Designing an antibody Fv against ketohydroxyglutarate aldolase

The target is ketohydroxyglutarate aldolase from Actinokineospora, and the sequence used here may be one domain of it. The site spans a helix and neighbouring strands, where hydrophobic side chains lie among charged ones.

Target sequence: MSEDPVERVLVVLADSGLARLPEVVAGLEAAGLRVDEVLDSVGVISGAVAVDAVSALAEVDGVEAIEPITTFQLPEPGSDVQ

Starting design: VH: QVQLTESGPGLVAPSQSLSITCTVSGFSLEISIVHWVRQPPGKGLEWLVVIGADDNKYYNSALKSRLSISKDNSKSQVFLKMNSLQTDDTAMYYCARGYAMDYWGQGTTLTVSS VL: DIELTQSPATLSVTPGDSVSLSCRASQSVSSWLHWYQQKSHESPRLLIKYANILESGIPSRFSGSGSGTDFTLSINSVETEDFGMYFCQQIATPPRTFGGGTKLEIK

Backbone model:
Amino acid sequence: MSEDPVERVLVVLADSGLARLPEVVAGLEAAGLRVDEVLDSVGVISGAVAVDAVSALAEVDGVEAIEPITTFQLPEPGSDVQ
Amino acid sequence: QVQLTESGPGLVAPSQSLSITCTVSGFSLEISIVHWVRQPPGKGLEWLVVIGADDNKYYNSALKSRLSISKDNSKSQVFLKMNSLQTDDTAMYYCARGYAMDYWGQGTTLTVSS
Amino acid sequence: DIELTQSPATLSVTPGDSVSLSCRASQSVSSWLHWYQQKSHESPRLLIKYANILESGIPSRFSGSGSGTDFTLSINSVETEDFGMYFCQQIATPPRTFGGGTKLEIK
């Protein structure tokens, strides 16, 4: 259970989402996003989410796109890679 | 179950430095942000600093010259350091999780007195 | 720094009354405002986030409203467990300042 993979993402906001940014943040939290930063001047939200929940973020009203960010917490110690 | 627990020295002399630890369980410091907030006896809340999941840090500018924050993800610990303590730094010190601060520790009391 | 002014400083009520607590910001914070309750000898508890979103587990008699500079926490039919301190907090701009608090006490 401790190995559920987490992906760090940038949530890209549509213009309609920028007009209601606190509501979009609340919707993303309800969809499982752990918010790190809200960068309203560039229209993105950074955070982390379970890999299998990434698609749910894209369904939140006001979201234009979800872009993954590489994180070091994704590989587990002792994986097939090593 | 989410828990945060603060621990610190309790009593410190003026001009000394403080180190307080927030130990967390039930969530990962790799995905959640943590704040420090203090409350002088009988007074309101003062936000001090936040450390983000990717180690980004934002300080209360009035205190920035005396504060530093760091964390150890593998130990599930967040560390607050404060230099040049004075008696008006006497307060309850809390750590709290999340962008909306949905979980708080019970706090640890710091008394600065000779 | 954004100052948050809470009023009144103290509000004395009888259980069953409905009340409103005010938080005013020195400049617009949009809807980036949270409300907390703090009972004696306890840590703060998040009640309302983002001006009007009720936190999970908080009774529906609590509600928040407002945007910009003027915000209200409403308690419909105060219960005995509601007495204590109430703080607002803005998170639009660091430092993420708190208001000075309103004490809700039994009349």

Every structure and outcome here is computed, so statements about binding describe the quality of a predicted interface and have not been tested by experiment. Numbering is sequential along each chain. Binder residues carry VH or VL, and residues without a chain label belong to the target.

At the start, the VH loops face the strands around Arg8 and Arg34 to Val38. VL Trp32 and VL Tyr50 lie against the helix, and VL Lys49 forms a salt bridge with Glu29.

What does VH Ile33→Leu/VH Ala53→Lys do? The isoleucine, in CDR-H1, rests against Asp36, which the alanine in CDR-H2 only grazes. The candidate is predicted to bind far worse than the start and is dropped. It has no reliable modelled pose, so contacts cannot explain the loss. Lysine may be too long for this spot, though the leucine could also contribute.

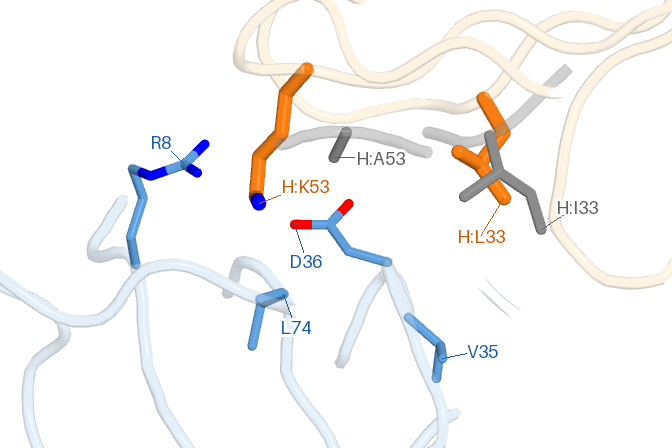
VH Ala53→Lys/VH Ile33→Leu near Arg8, Val35 and Asp36, with old side chains gray, new ones orange and target residues blue. Dashes in these pictures mark polar contacts in a single prediction; the text follows the consensus of the predictions, so the two can differ.

How does VH Ser32→Gly/VH Asp102→His/VL Ile53→Trp fare? The CDR-H1 serine hydrogen-bonds to Arg34, the CDR-H3 aspartate lightly touches that arginine, and the CDR-L2 isoleucine brushes Ala26. The set is predicted to weaken binding greatly, and the start remains the running best. The Fv cannot be placed with confidence. Removing polar partners from Arg34 and crowding the helix with tryptophan are both possible causes.

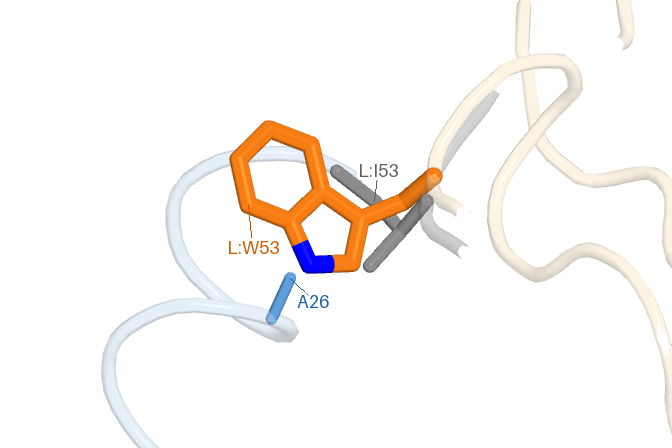
VL Ile53→Trp beside Ala26, with the variant overlaid on the earlier design's pose.

What comes of VH Ser32→Gly/VH Tyr58→Gly/VH Tyr99→Arg? The serine bonds to Arg34, VH Tyr58 in CDR-H2 lies against Glu37 and hydrogen-bonds to it, and VH Tyr99 in CDR-H3 covers Val35 and Val38. This candidate is predicted to bind far worse and is discarded. No dependable pose emerges. A charged arginine plausibly suits the valines less well than an aromatic ring does, but its effect cannot be separated from that of the glycines.

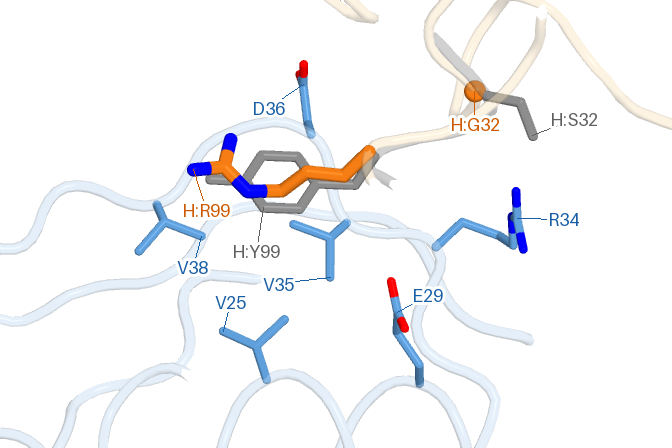
VH Tyr99→Arg/VH Ser32→Gly overlaid on the earlier design's pose, near Arg34, Val35 and Val38.

What about VH Ser32→Gly/VH Tyr99→Phe? The serine again starts out bonded to Arg34, and the tyrosine against Val35 and Val38. The pair is predicted to weaken binding and is not kept. Phenylalanine retains both valines and also reaches Val25, whereas glycine makes no lasting contact. That points tentatively to the glycine, which gives up a hydrogen bond and may loosen the loop.

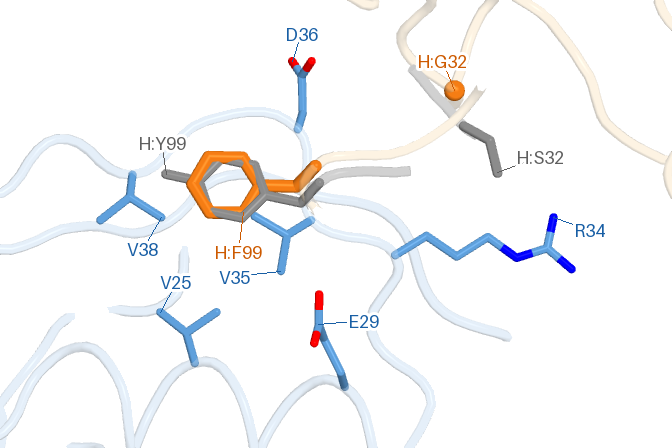
VH Tyr99→Phe/VH Ser32→Gly with Val25, Arg34, Val35 and Val38.

What happens with VH Asp54→Asn/VL Ser31→Tyr? The CDR-H2 aspartate forms a salt bridge with Arg8 while sitting near the like charge of Asp36, and the CDR-L1 serine touches Pro22. The candidate is predicted to bind much worse, so the start stands. With no trustworthy pose, the cause stays open. The salt bridge may matter in this version of the loop, or tyrosine may be too bulky beside Pro22.

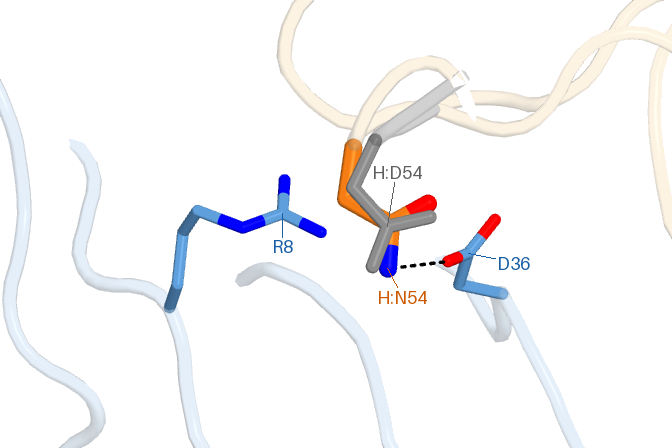
VH Asp54→Asn beside Arg8 and Asp36.

What is the effect of VH Ile31→Phe/VH Ser32→Asp/VL Asn52→Tyr? The CDR-H1 isoleucine lies against Arg34 and Ala48, the serine bonds to Arg34, and the CDR-L2 asparagine has no stable contact. Together they are predicted to strengthen binding, and this candidate becomes the running best.

The phenylalanine settles against Val6, Arg8 and Ala48, and the aspartate forms a salt bridge with Arg34. The tyrosine meets Pro22 and Glu23, hydrogen-bonding to the latter. VL Ile53 also gains those helix residues, while VL Ser31 and VL Trp32 lose Pro22. Charge pairing and wider aromatic coverage probably help, though no single substitution can take the credit.

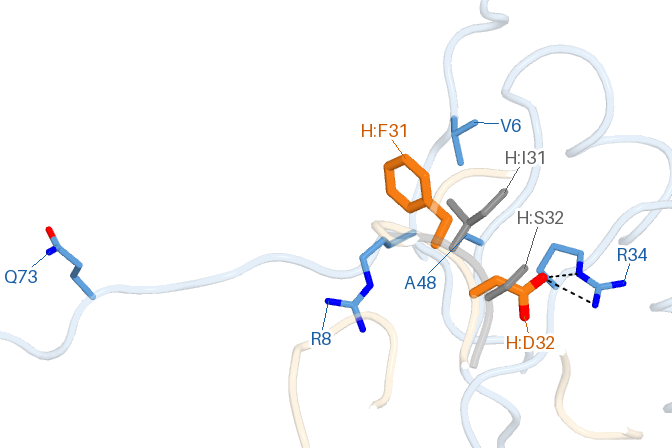
VH Ile31→Phe/VH Ser32→Asp among Val6, Arg8, Arg34 and Ala48.

How does the design respond to VH Gly52→Leu/VH Ala53→Ser? Both of these CDR-H2 residues only skim Asp36 beforehand. The candidate is predicted to bind better, and both substitutions are carried forward. Leucine leans on Glu37, while serine hydrogen-bonds to Asp36 and makes a backbone hydrogen bond with Arg8. A small polar residue beside a larger nonpolar one seems to fit the strands more closely, although a salt bridge from VH Asp102 to Arg34 is lost in this model.

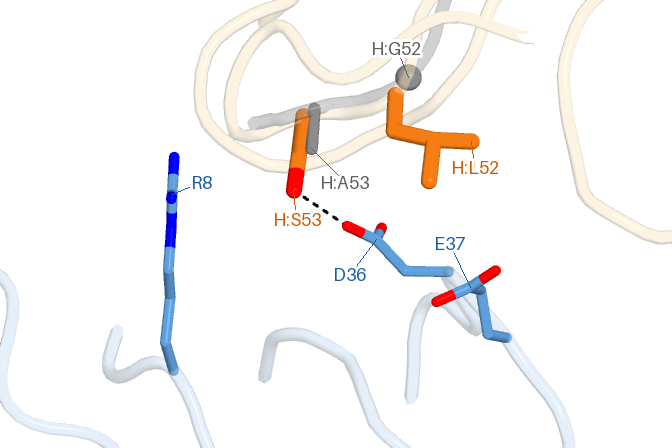
VH Ala53→Ser/VH Gly52→Leu with Arg8, Asp36 and Glu37.

What follows from VH Tyr58→Val/VL Ile91→Thr/VL Pro94→Tyr? The outgoing tyrosine touches and hydrogen-bonds to Glu37, while neither CDR-L3 residue has a steady hold on the target. The combination is predicted to strengthen binding and becomes the running best.

VL Tyr94 now supplies a hydrogen bond to Glu37, and the valine and threonine make no consistent contact. Elsewhere, VH Glu30 gains Val6, and VH Phe31 gains Arg34 and Val49. The benefit may therefore come from a small reseating of the Fv more than from the exchanged hydrogen bond.

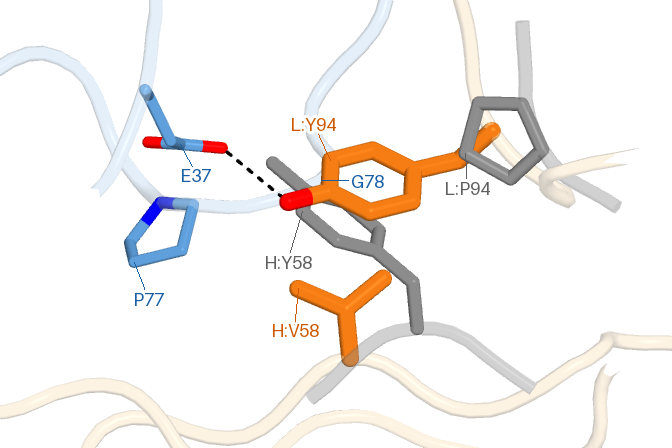
VH Tyr58→Val/VL Pro94→Tyr near Glu37, Pro77 and Gly78.

Where does VH Val58→Ile/VH Tyr99→Phe lead? The valine has no regular partner, and the tyrosine now lies across Val35, Glu37 and Val38. Predicted binding is about the same, so the running best is retained. Isoleucine just reaches Glu37, and phenylalanine keeps the tyrosine's contacts. The ring at VH 99 appears to matter more than its hydroxyl, which supports blaming the earlier VH Ser32→Gly/VH Tyr99→Phe loss on the glycine.

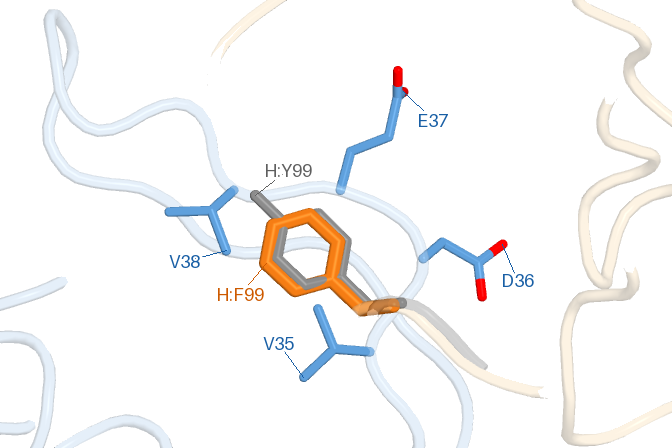
VH Tyr99→Phe beside Val35, Glu37 and Val38.

How does VH Ile33→Arg/VH Asp54→Phe/VL Tyr94→Pro compare? The isoleucine rests on Asp36, the aspartate now touches Arg8 without a salt bridge and remains near Asp36, and the tyrosine bonds to Glu37. The candidate is predicted to bind worse and is set aside.

Arginine lies against Asp36 and hydrogen-bonds to its backbone, and phenylalanine meets Arg8, Asp36, Ile69 and Leu74. However, proline gives up Glu37, as does VH Tyr99, and VH Glu30 loses Val6. The new contacts may come at the cost of a poorer fit elsewhere.

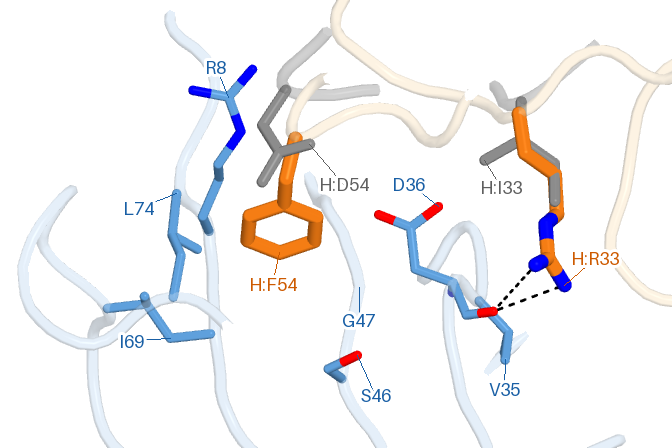
VH Asp54→Phe/VH Ile33→Arg with Arg8, Asp36, Ile69 and Leu74.

What does VH Asp32→Glu/VL Ser30→Ala/VL Tyr94→Phe bring? The aspartate pairs with Arg34, the CDR-L1 serine grazes Asp40, and the tyrosine bonds to Glu37. This candidate is predicted to bind about as well as the running best and is not adopted. Glutamate preserves the salt bridge, alanine still grazes Asp40, and phenylalanine only brushes Glu37. Either acid seems to serve at VH 32, and the hydrogen bond from VL Tyr94 looks dispensable.

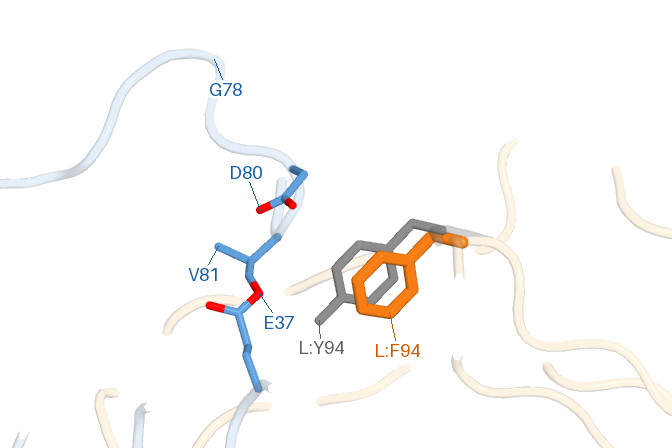
VL Tyr94→Phe near Glu37, Gly78, Asp80 and Val81.

What results from VH Arg97→Lys/VL Ser31→Thr/VL Tyr52→Phe? The CDR-H3 arginine sits near the like charge of Arg34, the serine is back against Pro22, and the tyrosine covers Pro22 and Glu23, hydrogen-bonding to the glutamate. These substitutions are predicted to weaken binding and are left behind.

Lysine has no persistent target contact, threonine keeps Pro22, and phenylalanine keeps the packing but cannot make the hydrogen bond. The missing hydroxyl is a plausible cause, although either accompanying change could contribute.

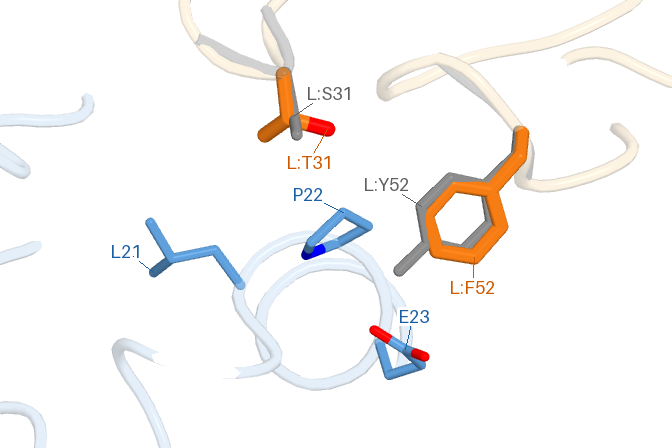
VL Tyr52→Phe/VL Ser31→Thr beside Leu21, Pro22 and Glu23.

How does VH Phe31→Met/VH Asp54→Gln turn out? The phenylalanine spans Val6, Arg34, Ala48, Val49 and Ala50, and the aspartate touches Arg8 close to Asp36. Predicted binding is essentially unchanged, and the running best stays. Methionine keeps Val6, Ala48 and Val49, glutamine keeps Arg8 without the like charge, and VH Glu30 loses Val6. Both substitutions may be tolerated, or reduced repulsion may offset reduced packing.

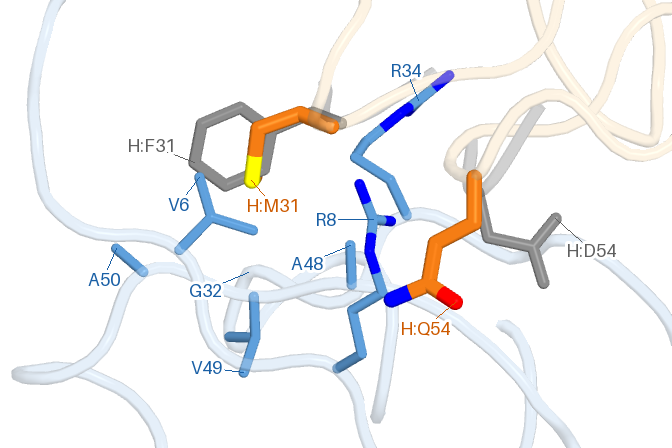
VH Phe31→Met/VH Asp54→Gln with Val6, Arg8, Ala48 and Val49.

What happens under VH Ser53→Glu/VH Asp102→Trp? The serine hydrogen-bonds to Asp36 and has backbone bonds with Arg8 and Asp36, while the aspartate once more forms a salt bridge with Arg34. The candidate is predicted to bind far worse and is rejected. It yields no credible pose to inspect. Glutamate could crowd and repel Asp36, and tryptophan removes a countercharge for Arg34, so either may be responsible.

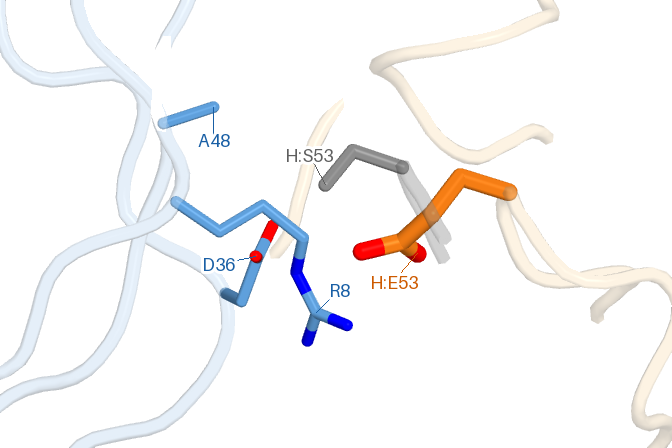
VH Ser53→Glu near Arg8, Asp36 and Ala48.

What does VH Phe31→Asp/VL Tyr52→Asn do? The phenylalanine covers Val6, Arg34 and Ala48 to Ala50, and the tyrosine holds Pro22 and Glu23. The pair is predicted to weaken binding sharply and is not kept. Aspartate retains only Val6, asparagine scarcely reaches Pro22, and VH Glu30 loses Val6. Stripping large side chains from both the strand patch and the helix probably explains the loss, though their shares are unknown.

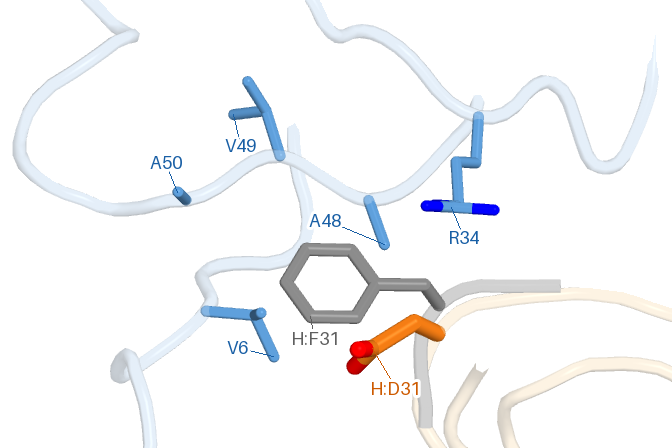
VH Phe31→Asp with Val6, Arg34, Ala48, Val49 and Ala50.

The best design overall carries VH Ile31→Phe/VH Ser32→Asp/VH Gly52→Leu/VH Ala53→Ser/VH Tyr58→Val and VL Asn52→Tyr/VL Ile91→Thr/VL Pro94→Tyr. It is predicted to bind far better than the start, and its interface is modelled with confidence.

Final design: VH: QVQLTESGPGLVAPSQSLSITCTVSGFSLEFDIVHWVRQPPGKGLEWLVVILSDDNKVYNSALKSRLSISKDNSKSQVFLKMNSLQTDDTAMYYCARGYAMDYWGQGTTLTVSS VL: DIELTQSPATLSVTPGDSVSLSCRASQSVSSWLHWYQQKSHESPRLLIKYAYILESGIPSRFSGSGSGTDFTLSINSVETEDFGMYFCQQTATYPRTFGGGTKLEIK

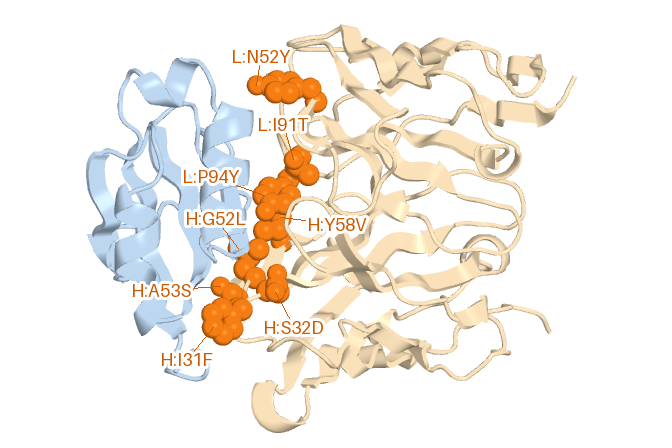
The whole final complex, with the target pale blue, the binder pale orange and side chains that differ from the start as orange spheres.

What does this target want from a binder? On the strands, the predictions favor a large hydrophobic residue, phenylalanine or methionine, at VH 31 over Val6, Ala48 and Val49, and an acid at VH 32 facing Arg34, which VH Asp102 also engages. They favor leucine at VH 52 together with a small serine at VH 53, fitting against Glu37, Asp36 and Arg8. Tyrosine and phenylalanine both serve at VH 99, over Val35 and Val38, and at VL 94, near Glu37.

On the helix, the predictions favor tyrosine at VL 52, with a ring for Pro22 and a hydroxyl for Glu23. VL Trp32 and VL Tyr50 cover Val25, and VL Lys49 pairs with Glu29, although no candidate varies these positions.

The changes to avoid are glycine at VH 32, long charged side chains at VH 53, charge in place of the rings at VH 31 or VH 99, and loss of the tyrosine at VL 52. Each appears only alongside other substitutions, so these cautions are inferences from the predicted behaviour of combinations.